The target was an antibiotic biosynthesis monooxygenase from a Verrucomicrobiota bacterium, or possibly one domain of it.

Target sequence: MKNMCTVIACFYAKPEKALELEKILQNFVVQTRQESGCVNYDLHQSDDDPNVFVFYENWRSREDWDVHNQRPFLTSFLEKRTDYLTKEIEVTTYTMLSEYNKGS

Starting nanobody, numbered sequentially along the chain: QVQLVESGGGLVQAGDSLRVSCAGSGFKFSIYRMGWFRQAPGKEREFVASIQLGPDTEYADSVRGRFTISRDNAESMMYLQMNSLKPEDTAVYYCAAAQWYTTNSRGPESYQYWGQGTQVTVSS

Computed backbone of the complex, before any changes:
């Protein structure tokens, strides 16, 4: 069973800050994958716009994701986000209706 | 603990301006979406305005162009400047806060913390 929480989070970098932002987001990957509720946490760069980064995430529960959102590395970045981003982070959540397939 | 305290309400005449304020404490104000809602007697609480962590704002159609929401993260304050007030703006105005990742800015169910409200009365 379970109704996993899927999250898509989009970050829009200032062009001059994109490389620095990617380093920060790579550290998010390292930190987040250590969380027991994290099923996957994958960082992507848009093929069409190198300044757009996307996390594709699956969490065992919405509650686990809520805990993640209070982690200091994330909240500290949020306080400084305007130094890096051209607009607010776009976050959407989904309930996984099919069974999770880890790909053998 | 988390507190949201509104102030600045009062009795004014139609056409007047009024500024209401919300002081936040007990949480990291700068990483919360903030909103104003209002409730007139016998009616449901309705959305007035919201402001994201930064300057992105959203307004109910009935107040667009007359009301301005703003925030001062350094002082943990949110404001609602209300111009050209009408009798139909009479209501208790509530300050509300939601987690930064909340997507529905207009729904009261998306907001986790609420103030006690401040009365705004606009006489004709």
């Amino acid at each position: 069973m379970k109704n996993m929480c899927t999250v898509i989070a989009c970050f829009y970098a200032k062009p001059e800050k994109a490389l620095e932002l990617e380093k920060i987001l790579q550290n998010f990957v390292v930190q987040t994958r250590q969380e027991s509720g994290c099923v996957n946490y994958d960082l992507h760069q848009s093929d069409d716009d190198p300044n757009v980064f996307v996390f594709y995430e699956n969490w065992r529960s919405r509650e686990d994701w809520d805990v993640h959102n209070q982690r200091p590395f994330l909240t500290s970045f949020l306080e400084k986000r305007t130094d890096y981003l051209t607009k607010e982070i776009e976050v959407t959540t989904y309930t996984m209706l099919s069974e999770y397939n880890k790909g053998s | 603990q988390v507190q949201l305290v509104e102030s600045g309400g009062g009795l004014v005449q139609a056409g007047d301006s009024l500024r209401v304020s919300c002081a936040g404490s007990g949480f990291k104000f700068s990483i919360y979406r903030m909103g104003w809602f209002r409730q007139a007697p016998g009616k449901e609480r309705e959305f007035v305005a919201s402001i994201q962590l930064g300057p992105d704002t959203e307004y109910a159609d009935s107040v667009r162009g007359r009301f301005t929401i703003s925030r001062d993260n350094a002082e943990s304050m949110m404001y609602l400047q209300m111009n050209s007030l009408k009798p139909e703006d009479t209501a208790v105005y509530y300050c509300a806060a939601a987690q930064w990742y909340t997507t529905n800015s207009r729904g009261p169910e998306s907001y986790q913390y609420w103030g006690q409200g401040t009365q705004v009365t606009v006489s004709s």

Every structure and effect described here came from computational prediction, and none was measured.

Round 1 tested Y32G, in the nanobody's CDR1. Against the target, the variant was predicted to perform worse than the reference, the best design so far and at this stage the starting sequence. Y32 had made no steady contact with the target, yet with glycine there the binder could not be docked with confidence. The ring may have supported the loop's shape, which flexible glycine would do poorly.

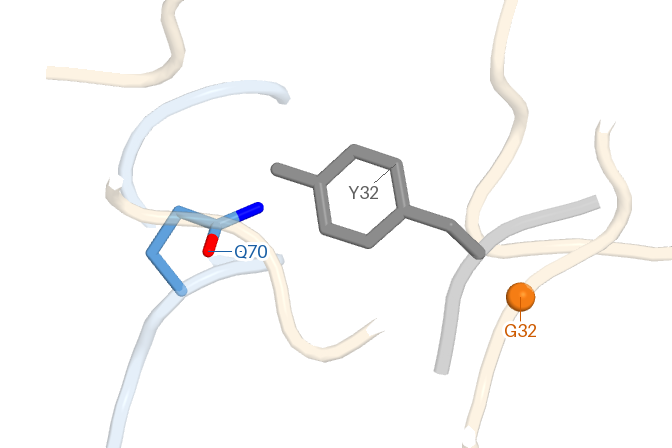
The Y32G site near target Q70, with the old side chain in gray, the new one in orange and target residues in blue. The close-ups each come from a single predicted structure, whose polar contacts are dashed; the discussion ignores those that don't recur across predictions.

Round 2 tested S30A, also in CDR1. Predicted binding by the variant resembled that of the reference, which was kept. The serine had only grazed target E79 and R81, and alanine made no lasting contact. In this design the hydroxyl apparently contributed little.

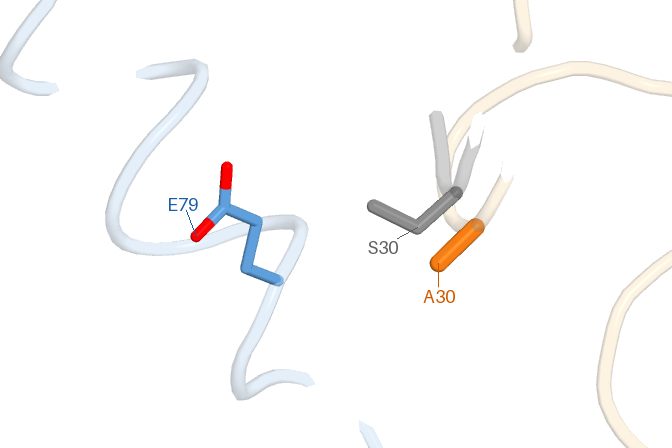
The S30A site with target E79.

In round 3, Y101K in CDR3 was predicted to be beneficial for binding, and the variant became the reference. The tyrosine had rested against target W65 and N69 and hydrogen-bonded to D66. The lysine instead lay along target E88, and its backbone hydrogen-bonded to that of target strand residue V91. Elsewhere, binder I31 gained a backbone hydrogen bond to target R81, while binder Q99 bonded to the backbone of target N69 and met L78. The benefit probably reflected this wider reseating, with a positive side chain now beside an acidic stretch.

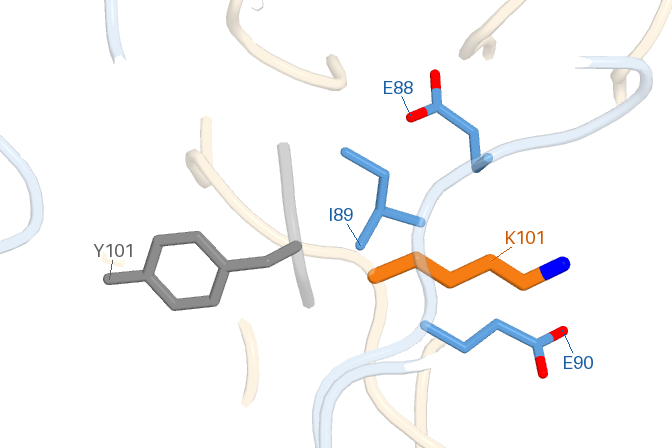
Y101K with target E88, I89 and E90, the old binder laid onto the new pose.

Round 4 tried K101P. The variant performed far worse than the reference in the prediction and was dropped. The lysine's contact with target E88 and its backbone bond to V91 gave way to an uncertain binding position. Proline lacks a backbone NH and restricts the chain's geometry, so it probably could not pair with the target strand.

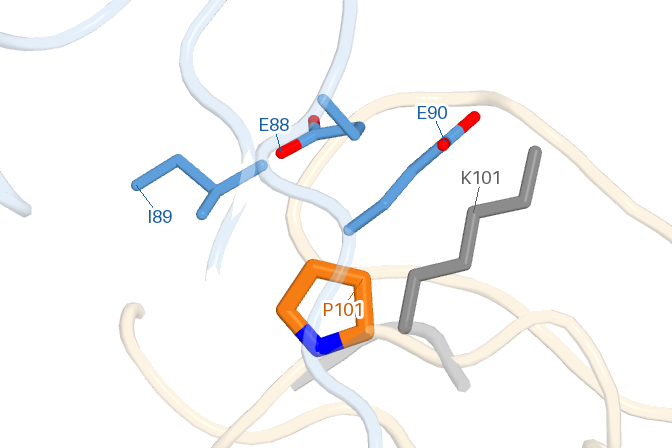
The K101P site with target E88, I89 and E90.

Round 5 introduced D56Y in CDR2. Modelled binding was about level with that of the reference, and the edit was not retained. The aspartate had no steady partner in the reference, whereas tyrosine leaned on target loop residues K87 and E88, and binder R33 gained a salt bridge to E88. These additions did not amount to a net gain.

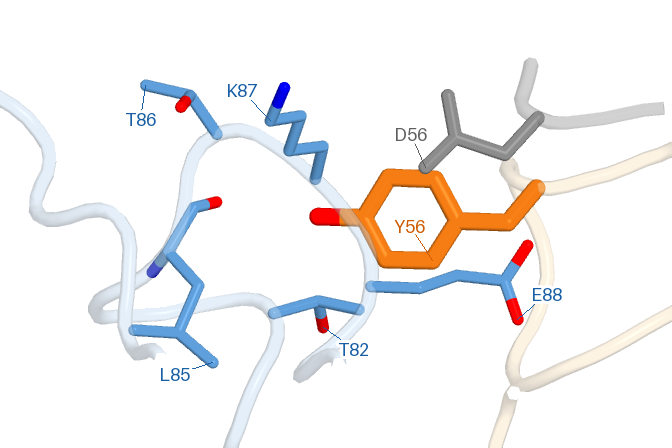
D56Y beside target T82 and L85 to E88.

In round 6, K101R was predicted to be detrimental to binding, so lysine stayed. Arginine preserved the contact with target E88 and the backbone bond to V91, and added a backbone bond to I89, but binder Q99 lost a hydrogen bond to target Q70. Positive charge alone was evidently insufficient. The broader guanidinium group may have shifted CDR3 at its neighbor's expense.

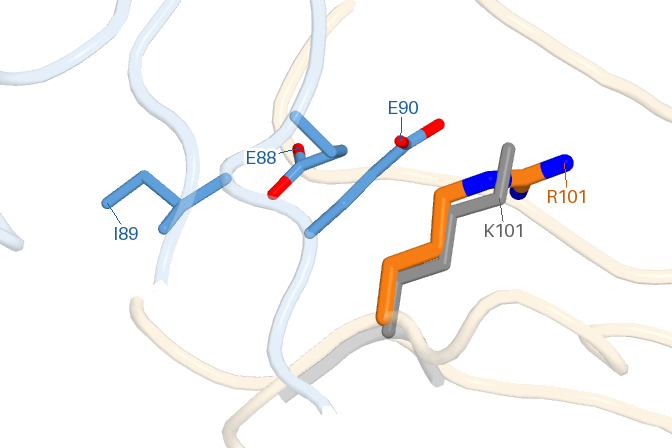
K101R with target E88, I89 and E90.

Round 7 tested D56W. Against the target, this variant was computed to perform better than the reference and replaced it. Where aspartate had been idle, tryptophan spread across target R81, T82, L85, T86, K87 and E88. Binder R33 formed a salt bridge with target E88, although binder E58 came near that same negative charge and binder Q99 left target L78. Since the salt bridge had also appeared with tyrosine, the likelier source of the gain was the larger indole ring, which covered both the helix end and the following loop.

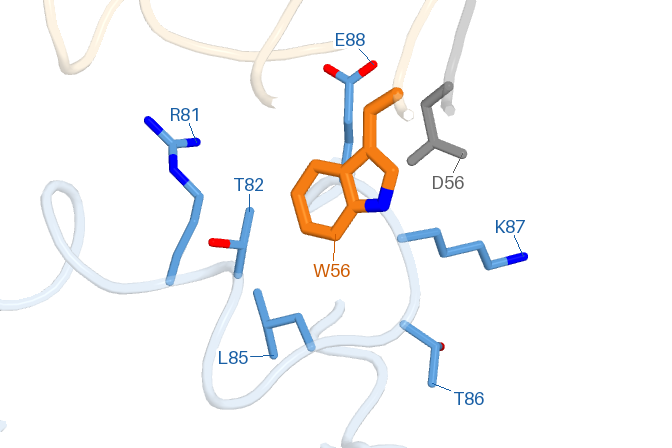
D56W against target R81, T82 and L85 to E88.

Round 8 made the CDR2 edit Q52E. The variant's predicted binding trailed that of the reference, and glutamine was kept. Both side chains lay against target E88. Glutamate added a salt bridge to target R81, and binder K101 gained one to E88, but the new carboxylate also sat close to that of E88. Repulsion, or the cost of partly burying a charge, may have outweighed both new pairs.

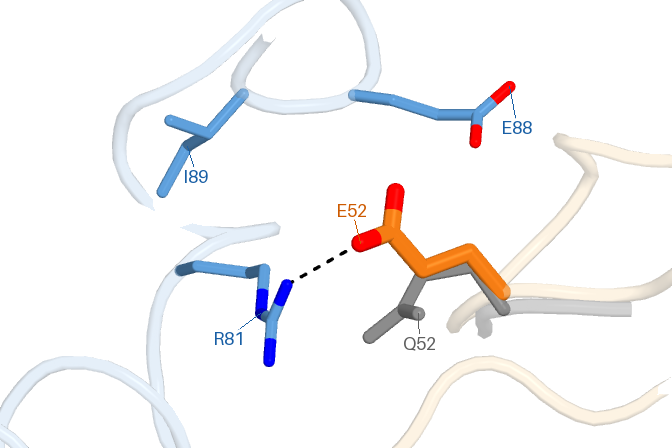
Q52E among target R81, E88 and I89.

In round 9, R33Y in CDR1 was predicted to harm binding and was discarded. The arginine's salt bridge to target E88 disappeared, and tyrosine found no stable contact. Binder W56 gained a hydrogen bond to the backbone of target T86, binder K101 paired with target E90, and binder E58 moved clear of E88. These changes apparently did not compensate for leaving E88 without a partner at position 33.

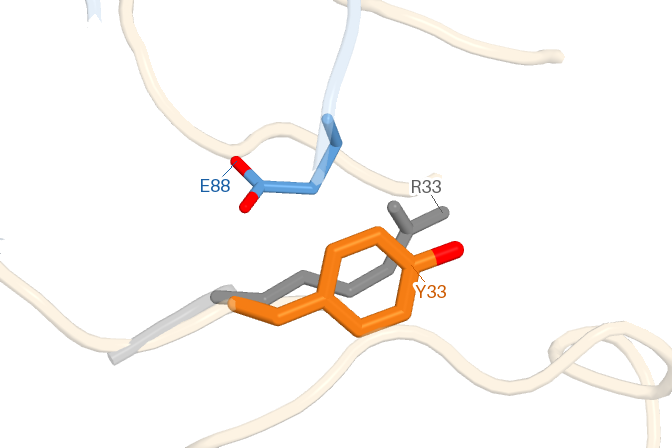
R33Y with target E88.

Round 10 tested K101M. The modelled variant performed far worse than the reference, which stood. Methionine reproduced the lysine's packing on target E88 and its backbone bond to V91. However, binder I31 lost its backbone bond to target R81 and binder R33 its salt bridge, even as binder E58 drew away from E88. Because methionine resembles lysine in shape but is uncharged, the result suggested that the charge helped position the binder near target E88 and E90, even without a salt bridge of its own in the reference.

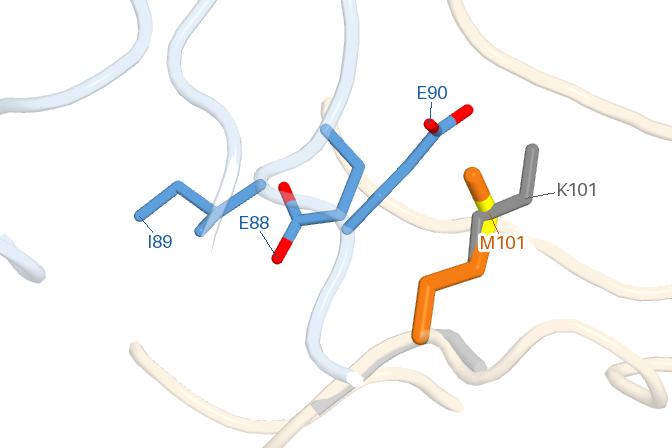
K101M with target E88, I89 and E90.

Round 11 tried I31L in CDR1. Predicted binding fell far behind that of the reference, and the edit was rejected. Like isoleucine, leucine sat on target helix residues T75, L78 and E79, but the backbone bond to R81 was gone. So were the hydrogen bond from binder S30 to target E79 and the salt bridge from binder R33. The W56 bond to target T86 and the relief of E58 repulsion reappeared without rescuing the variant. Moving the branch point by one carbon seemingly disturbed how the whole loop sat.

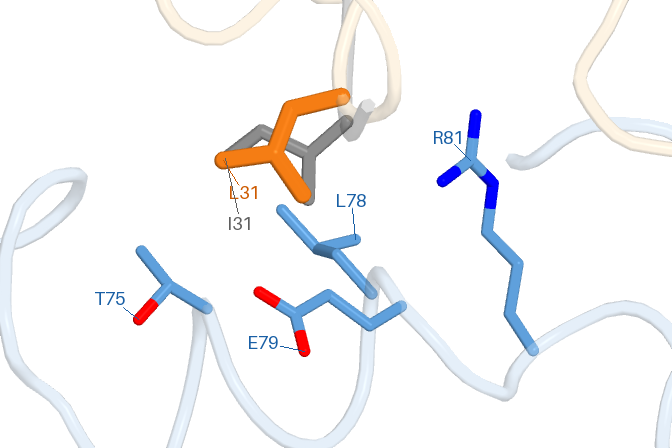
I31L against target T75, L78, E79 and R81.

In round 12, Y32K was predicted to be strongly detrimental, and tyrosine remained. Y32 only brushed target Q70 in the reference, yet the lysine variant had no reliable docking arrangement. Direct contacts could not account for this. As with glycine, the loss pointed to a structural role for the ring within the nanobody.

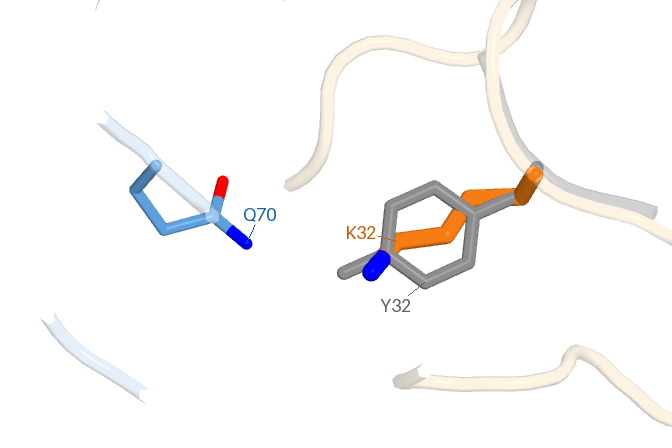
Y32K near target Q70, the variant laid onto the earlier design's pose.

Round 13 tested W100Y in CDR3. Against the target, the variant was predicted to perform worse than the reference and was set aside. The tryptophan nestled among target W65, N69, L74, L78, I89 and V91 and hydrogen-bonded to N69. Tyrosine kept the hydrogen bond and most of the packing but no longer reached L74. The smaller ring probably filled this largely hydrophobic pocket less completely.

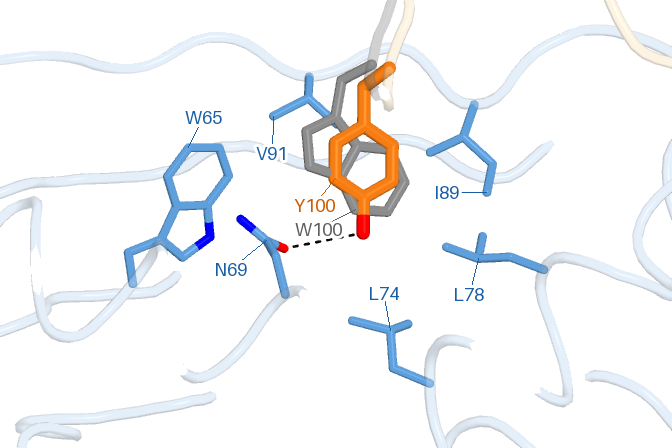
W100Y among target W65, N69, L74, L78, I89 and V91.

Round 14 placed phenylalanine at the same site, as W100F. Computed binding trailed that of the reference by a wide margin, so tryptophan was again kept. Phenylalanine lost both the contact with target L74 and the hydrogen bond to N69, although binder R33 gained packing against target E88. The order of tryptophan, then tyrosine, then phenylalanine suggested that ring size and a polar group for N69 each mattered.

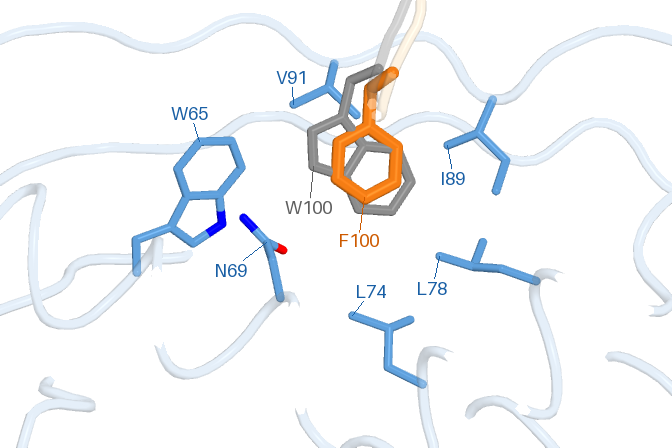
W100F among target W65, N69, L74, L78, I89 and V91.

In round 15, I31T was predicted to be highly unfavorable for binding and was not adopted. The isoleucine's hold on target T75, L78, E79 and R81 gave way to a complex that could not be modelled confidently. Threonine keeps the beta branch but is smaller and polar, so branching alone did not appear to be enough.

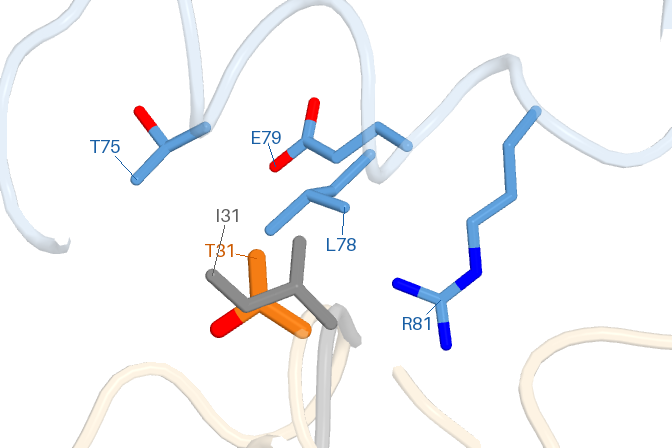
The I31T site with target T75, L78, E79 and R81.

Round 16 tried I31Y. This variant performed far worse than the reference in the prediction, and isoleucine stayed. No dependable binding position emerged to replace the isoleucine's fit on the target helix. The ring was probably too bulky, and together with leucine and threonine it implied a site that required both the size and the shape of isoleucine.

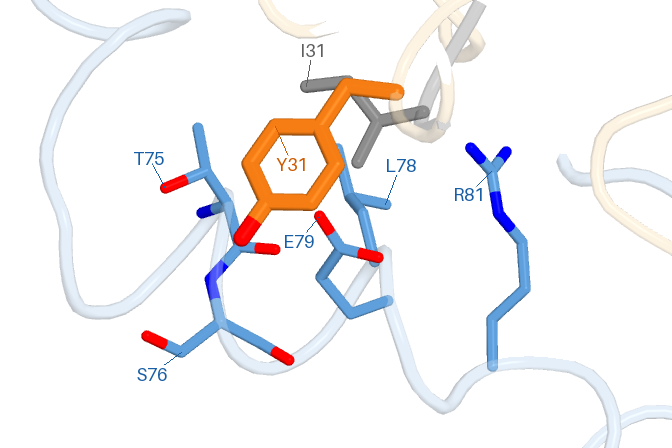
I31Y near target T75, S76, L78, E79 and R81, the variant laid onto the earlier design's pose.

Round 17 tested R33N. Predicted binding resembled that of the reference, which kept its arginine. Asparagine exchanged the salt bridge to target E88 for a hydrogen bond and packing with the same residue. Binder Q99 regained target L78, binder K101 paired with target E90, and binder E58 moved away from E88. The tyrosine variant had shared the K101 and E58 changes yet fared worse, suggesting that position 33 needed to engage E88 but did not need a charge to do so.

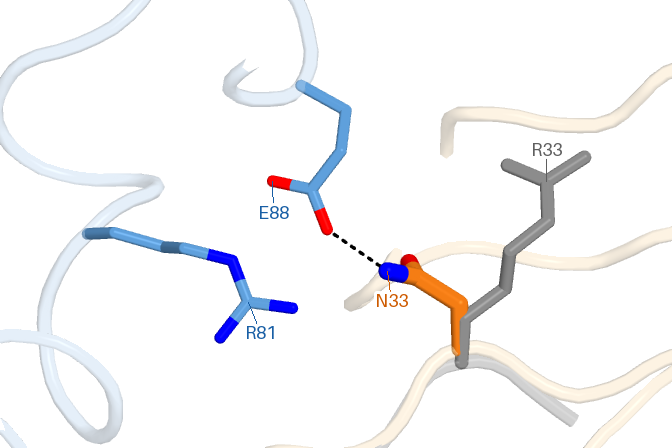
R33N with target R81 and E88.

In round 18, L53G in CDR2 was predicted to be beneficial for binding, and the variant became the reference. Leucine and glycine each made only glancing contact with target T82, so the site's own contacts did not explain the gain. Nearby, binder W56 acquired a hydrogen bond to the backbone of target T86. That bond had also appeared in poorer variants, but here it came without the loss of other contacts. Glycine may have given the loop room or flexibility to settle.

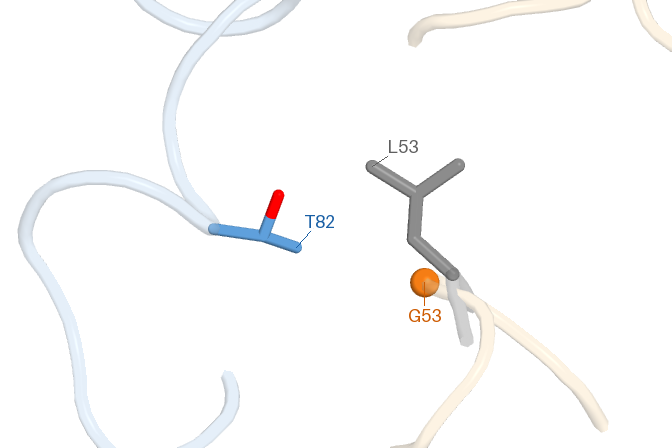
L53G beside target T82.

The best design overall carried Y101K, D56W and L53G. It was predicted to bind far better than the starting nanobody, and its interface was modelled with confidence.

Final sequence: QVQLVESGGGLVQAGDSLRVSCAGSGFKFSIYRMGWFRQAPGKEREFVASIQGGPWTEYADSVRGRFTISRDNAESMMYLQMNSLKPEDTAVYYCAAAQWKTTNSRGPESYQYWGQGTQVTVSS

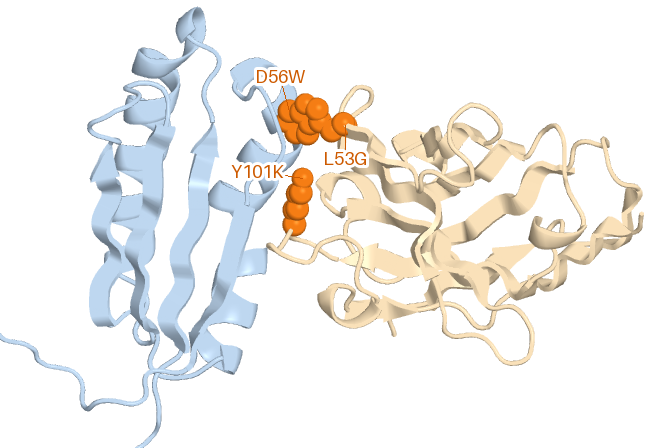
The final complex, with the target in pale blue, the binder in pale orange and the side chains that differ from the start as orange spheres.

For this target, the predictions favored a binder with closely fitted hydrophobic anchors. Tryptophan at binder position 100 filled the pocket between the target's helices and I89 and V91 while hydrogen-bonding to N69. Isoleucine at 31 fitted the helix at T75, L78 and E79, and tryptophan at 56 covered target R81, T82 and L85 to E88. Around the acidic E88, the preferred binder residues were lysine at 101, with its backbone paired to target V91, arginine or asparagine at 33, and neutral glutamine at 52. Tyrosine at 32 and glycine at 53 were favored despite scant contact, probably for their effects on loop shape.

The predictions disfavored smaller rings at 100, changes of size or shape at 31, loss of the ring at 32, tyrosine at 33 and an acidic side chain at 52. At 101 they disfavored proline and uncharged methionine most, but even arginine fell short of lysine.